The target is 4a-hydroxytetrahydrobiopterin dehydratase from Alicyclobacillus.

Target sequence: MDTPVIEEVLQEWLQEHRDWSRQDKRIRKRFRFKTFPESIQFVNQVAEIAEEHNHHPFIQIDFRVVTLELTSWHARGITVLDLQLADKYDALVED

Starting nanobody, numbered sequentially along the chain: QVQLVESGGGLVQPGGSLRLSCAASGFTSDNVILAWFRQAPGKEREGVSWLNIRRGSTTYVDSVKDRFTISRHNANNTVYLQMNMLKPEDTAIYYCAAFEFRRTSPRSLLALYWGQGTQVTVSS

Every structure and effect described here comes from computational prediction rather than measurement.

The first trial, L110Y in the binder's CDR3, yielded a much looser predicted binder. Leu110 had packed against the target's Val9 and Leu83, with a backbone hydrogen bond to Gln84. Tyrosine kept these contacts and reached Trp13, but the binder's Phe101 lost Trp13 and its Ser108 lost a hydrogen bond to Glu16. The larger ring probably crowded its neighbors.

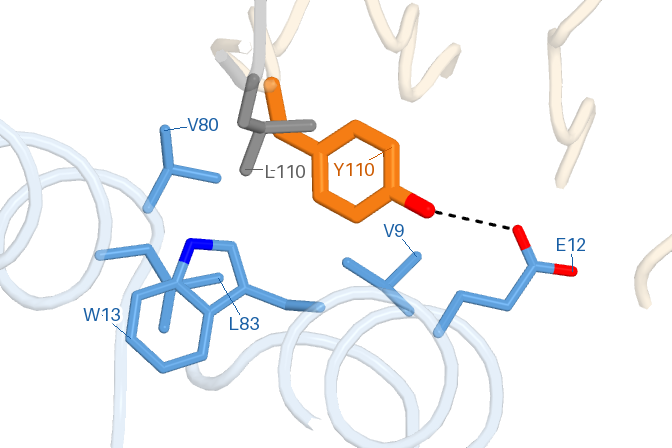
L110Y near target Val9, Trp13 and Leu83, with the old side chain in gray, the new one in orange and target residues in blue. Only one of the repeated predictions is pictured each time, with dashes for its possible hydrogen bonds; only those that persist from model to model count as bonds in the text.

The effect of F99G/L110M on predicted binding was strongly negative, and the binder could no longer be placed reliably. Phe99 in CDR3 had covered the target's Ile6, Val9 and Val80. Glycine may have left a hole over this hydrophobic patch, though methionine at 110 could share the blame.

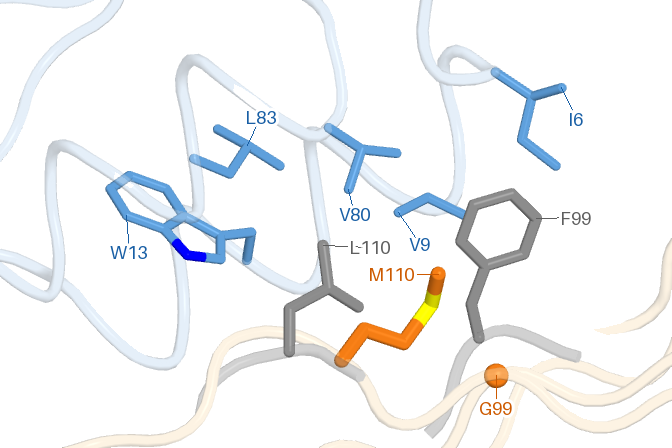
F99G/L110M with target Ile6, Val9, Val80 and Leu83.

Taken on its own, S108T in CDR3 appeared neutral in the prediction. Threonine preserved serine's hydrogen bonds to the target's Glu16 and His17, the latter a backbone bond, and added packing against Glu16. The neighboring Arg107 lost its target contacts with His17 and Asp90, perhaps offsetting that gain.

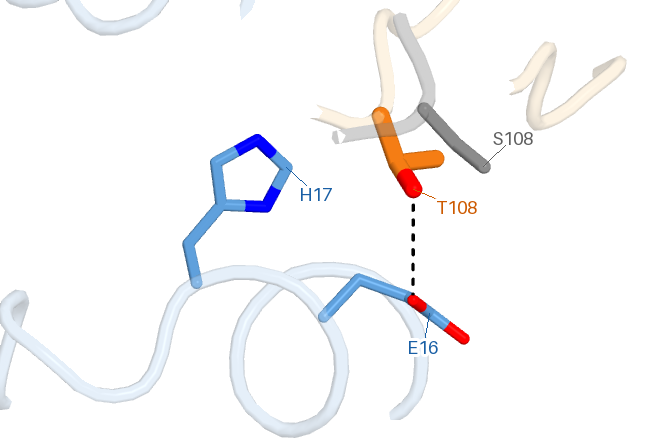
S108T beside target Glu16 and His17.

F101V, also in CDR3, was classed as reducing predicted affinity. The phenylalanine ring had rested on the target's Val9, Glu12 and Trp13, whereas valine touched only Glu16. It was probably too short to cover that stretch of helix.

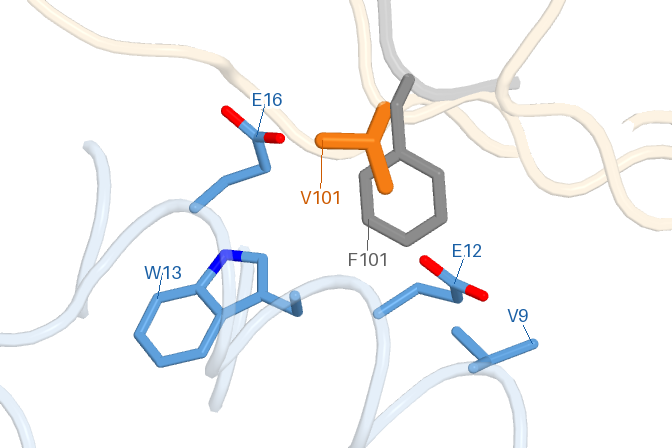
F101V with target Val9, Glu12, Trp13 and Glu16.

L112F yielded a binder predicted to be equivalent to the parent sequence, which was still the starting design. Both side chains packed against the target's Thr3 and Val80, so this CDR3 position seemed to have room for a ring but no use for it.

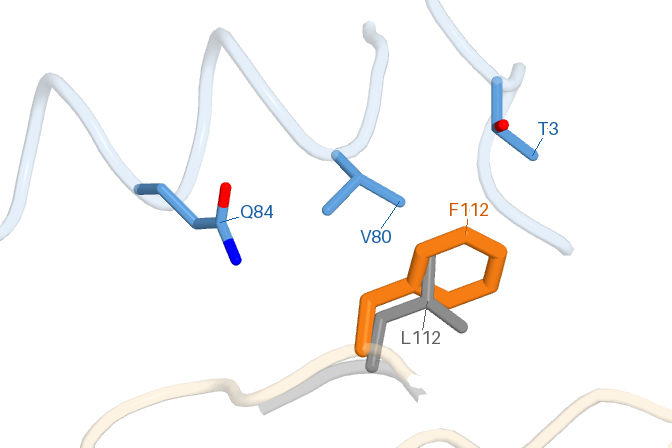
L112F near target Thr3 and Val80.

The effect of I33P/R55S on modelled binding was negative. In CDR1, Ile33 had packed against the target's Glu8 and Val9, and proline kept only Val9. In CDR2, serine gave up Arg55's salt bridge to Glu12. Either loss could have mattered.

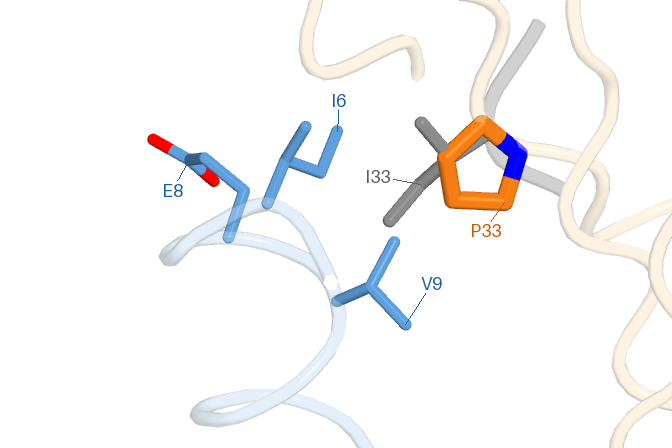
I33P with target Ile6, Glu8 and Val9.

Taken together, S57R/L112V appeared to favor binding in the prediction, and the pair entered the parent sequence. Ser57 in CDR2 had only grazed the target's Glu8, while arginine packed against it and formed a salt bridge. Val112 kept Val80 but released Thr3. The binder's Ile33, Trp50 and Asn52 also gained contacts with Glu8 or Glu12, suggesting a closer fit to the acidic helix, though neither mutation was tested alone.

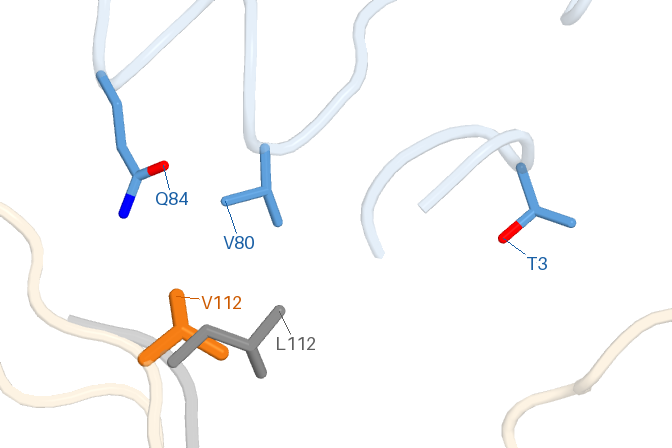
L112V near target Thr3, Val80 and Gln84.

R103Q in CDR3 was classed as neutral for predicted affinity. Arginine had formed a salt bridge with the target's Glu16, and glutamine found no lasting partner. That bridge seemed dispensable, as charge pairs exposed to water often are.

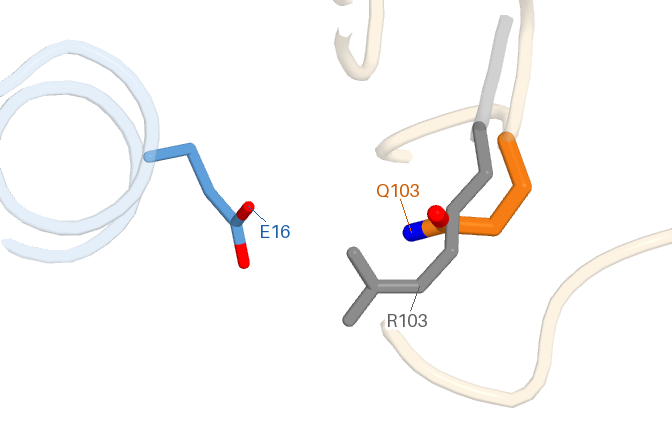
R103Q beside target Glu16.

L109I yielded a tighter predicted binder and was carried forward. Leucine and isoleucine both packed against the target's Asp87, so the contacts did not explain the gain. Branching closer to the backbone may have steadied CDR3.

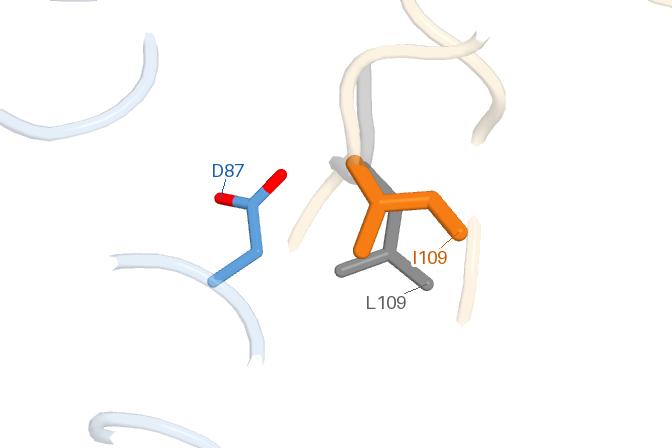
L109I beside target Asp87.

The effect of N52K in CDR2 on predicted binding was negative. Asparagine had hydrogen-bonded to the target's Glu8 and Glu12 and packed against Glu8. Lysine made a salt bridge to Glu12, but the binder's Arg54, Arg55 and Arg57 all lost theirs. Another long, positive side chain probably disrupted an already crowded cluster.

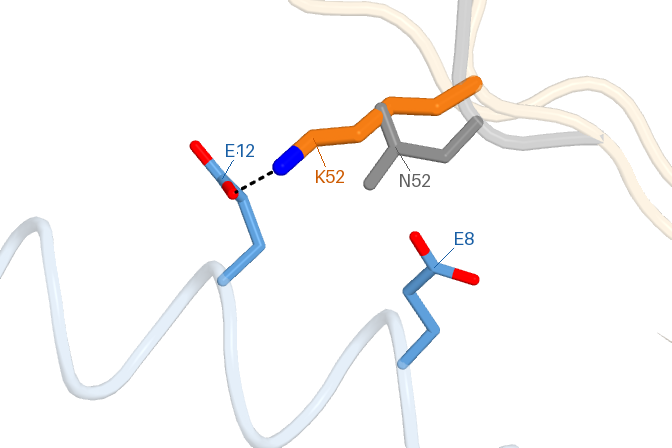
N52K with target Glu8 and Glu12.

Together, I33F/R54Y appeared to disfavor binding strongly in the model. Phe33 added the target's Ile6 to isoleucine's contacts, while Tyr54 in CDR2 lost arginine's salt bridge to Glu16. The binder shifted, and its Asn31 and Asn52 lost hydrogen bonds to Glu16 and Glu8, respectively. Added bulk, lost charge or both may have displaced it.

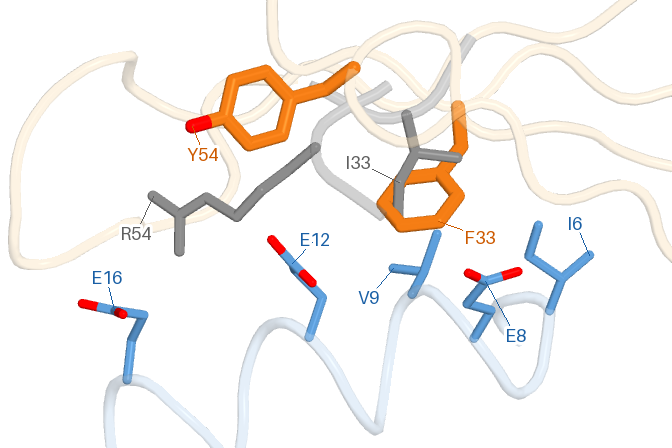
I33F/R54Y with target Ile6, Glu8, Val9, Glu12 and Glu16.

P106G/S108T was classed as enhancing predicted affinity, and both mutations joined the parent sequence. Glycine gave up proline's packing against the target's Glu94, while threonine again added packing against Glu16. Since S108T had been neutral in an earlier background, a more flexible CDR3 may have helped, but glycine's contribution was not isolated.

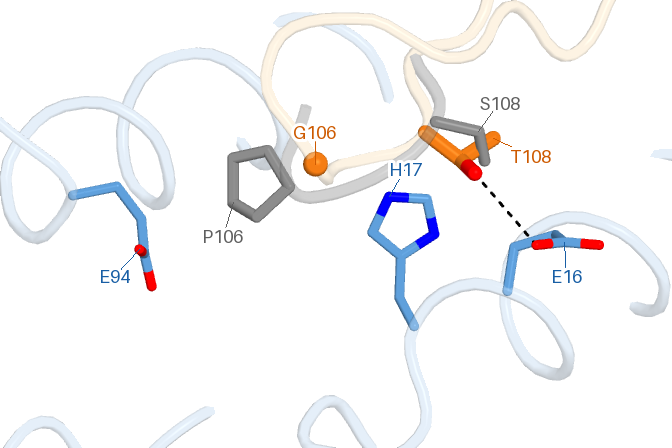
P106G/S108T with target Glu16, His17 and Glu94.

R57T/R102P yielded a binder predicted to match the parent sequence. Threonine lost the salt bridge to the target's Glu8, and position 102 in CDR3 had no stable target contact as either residue. Unless proline compensated, the Arg57 bridge was less important than it had looked.

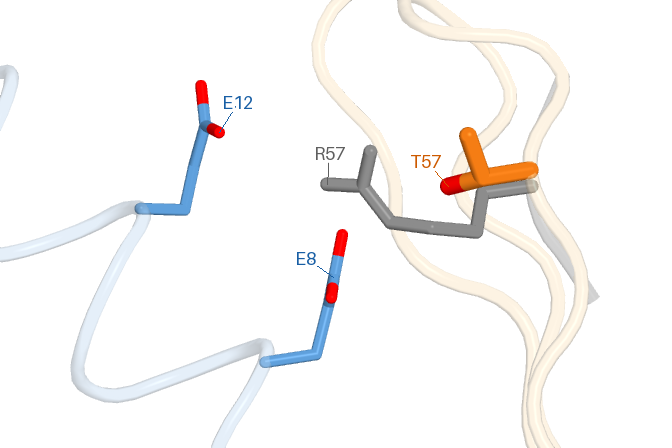
R57T near target Glu8 and Glu12.

The effect of L110V on computed binding was negative. Valine kept the target's Leu83 and touched Trp13, but lost Val9 and a backbone hydrogen bond to Asp87 that leucine made in this parent sequence. With both a larger and a smaller residue faring worse, the site seemed to suit leucine's particular size and shape.

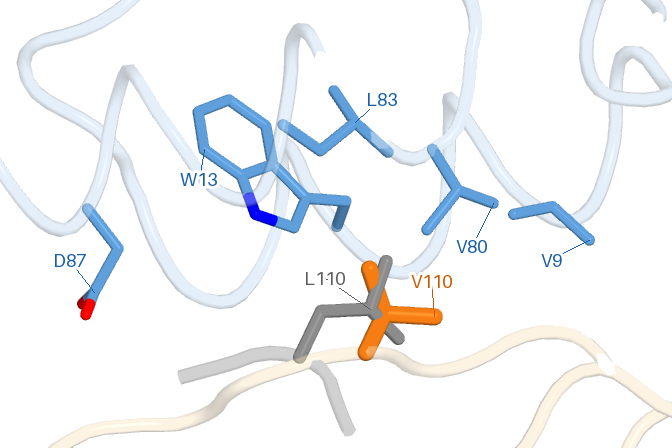
L110V with target Val9, Trp13, Leu83 and Asp87.

Taken together, R107K/I109M appeared neutral in the prediction and were not kept. Lysine retained arginine's packing against the target's Ala91, adding a salt bridge to Asp95 and a hydrogen bond to the Asp90 backbone. Methionine packed against Asp87, as isoleucine had. The new bonds either added little or were offset by the change at 109.

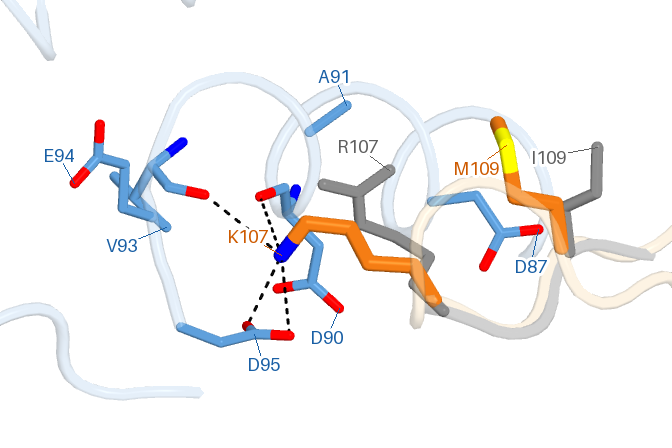
R107K/I109M with target Asp87, Asp90, Ala91 and Asp95.

R55T/L110H was classed as sharply reducing predicted affinity, and no trustworthy binding position emerged. Threonine removed the arginine that had packed and paired with the target's Glu12, while histidine put a polar ring where leucine had met Val9 and Leu83. Both were plausible causes.

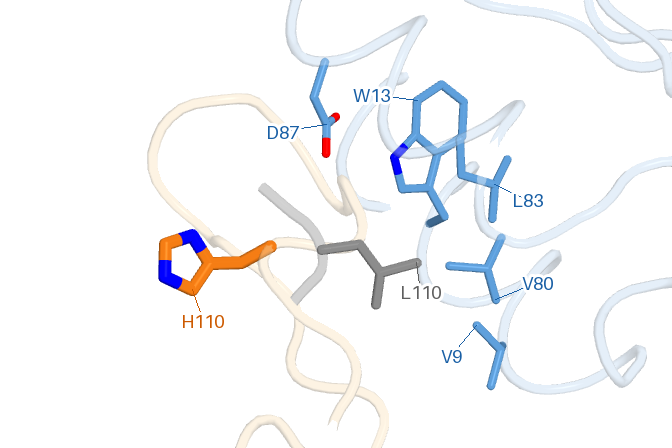
L110H, laid onto the parent sequence's pose, with target Val9, Trp13, Leu83 and Asp87.

The best design overall carried S57R/P106G/S108T/L109I/L112V. It was predicted to bind far better than the starting nanobody, with a confidently modelled interface.

Its sequence: QVQLVESGGGLVQPGGSLRLSCAASGFTSDNVILAWFRQAPGKEREGVSWLNIRRGRTTYVDSVKDRFTISRHNANNTVYLQMNMLKPEDTAIYYCAAFEFRRTSGRTILAVYWGQGTQVTVSS

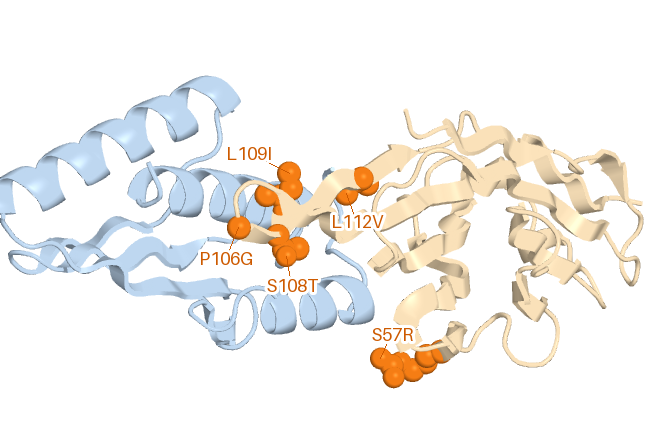
The whole final complex, with the target in pale blue, the binder in pale orange and the side chains that differ from the start as orange spheres.

The predictions favored a binder that covered the target's hydrophobic patch of Ile6, Val9, Trp13, Val80 and Leu83 with well-fitted side chains. The clearest preferences were for leucine at binder position 110 and a phenylalanine ring at 101. Phe99 and Ile33 also looked worth keeping, although they were only changed in pairs. Nearby, isoleucine was preferred to leucine at 109, position 112 accepted hydrophobic residues of several sizes, and Gly106 with Thr108 suited the CDR3 loop.

Along the target's acidic Glu8, Glu12 and Glu16, the predictions favored a small, neutral hydrogen-bonding residue, Asn52, among the binder's arginines. Every pair of mutations that removed Arg54 or Arg55 fared worse, while Arg57 and Arg103 seemed replaceable. The changes to avoid were shrinking the central hydrophobic residues, putting a ring at 110, and forcing in an extra positive charge at the expense of existing bonds.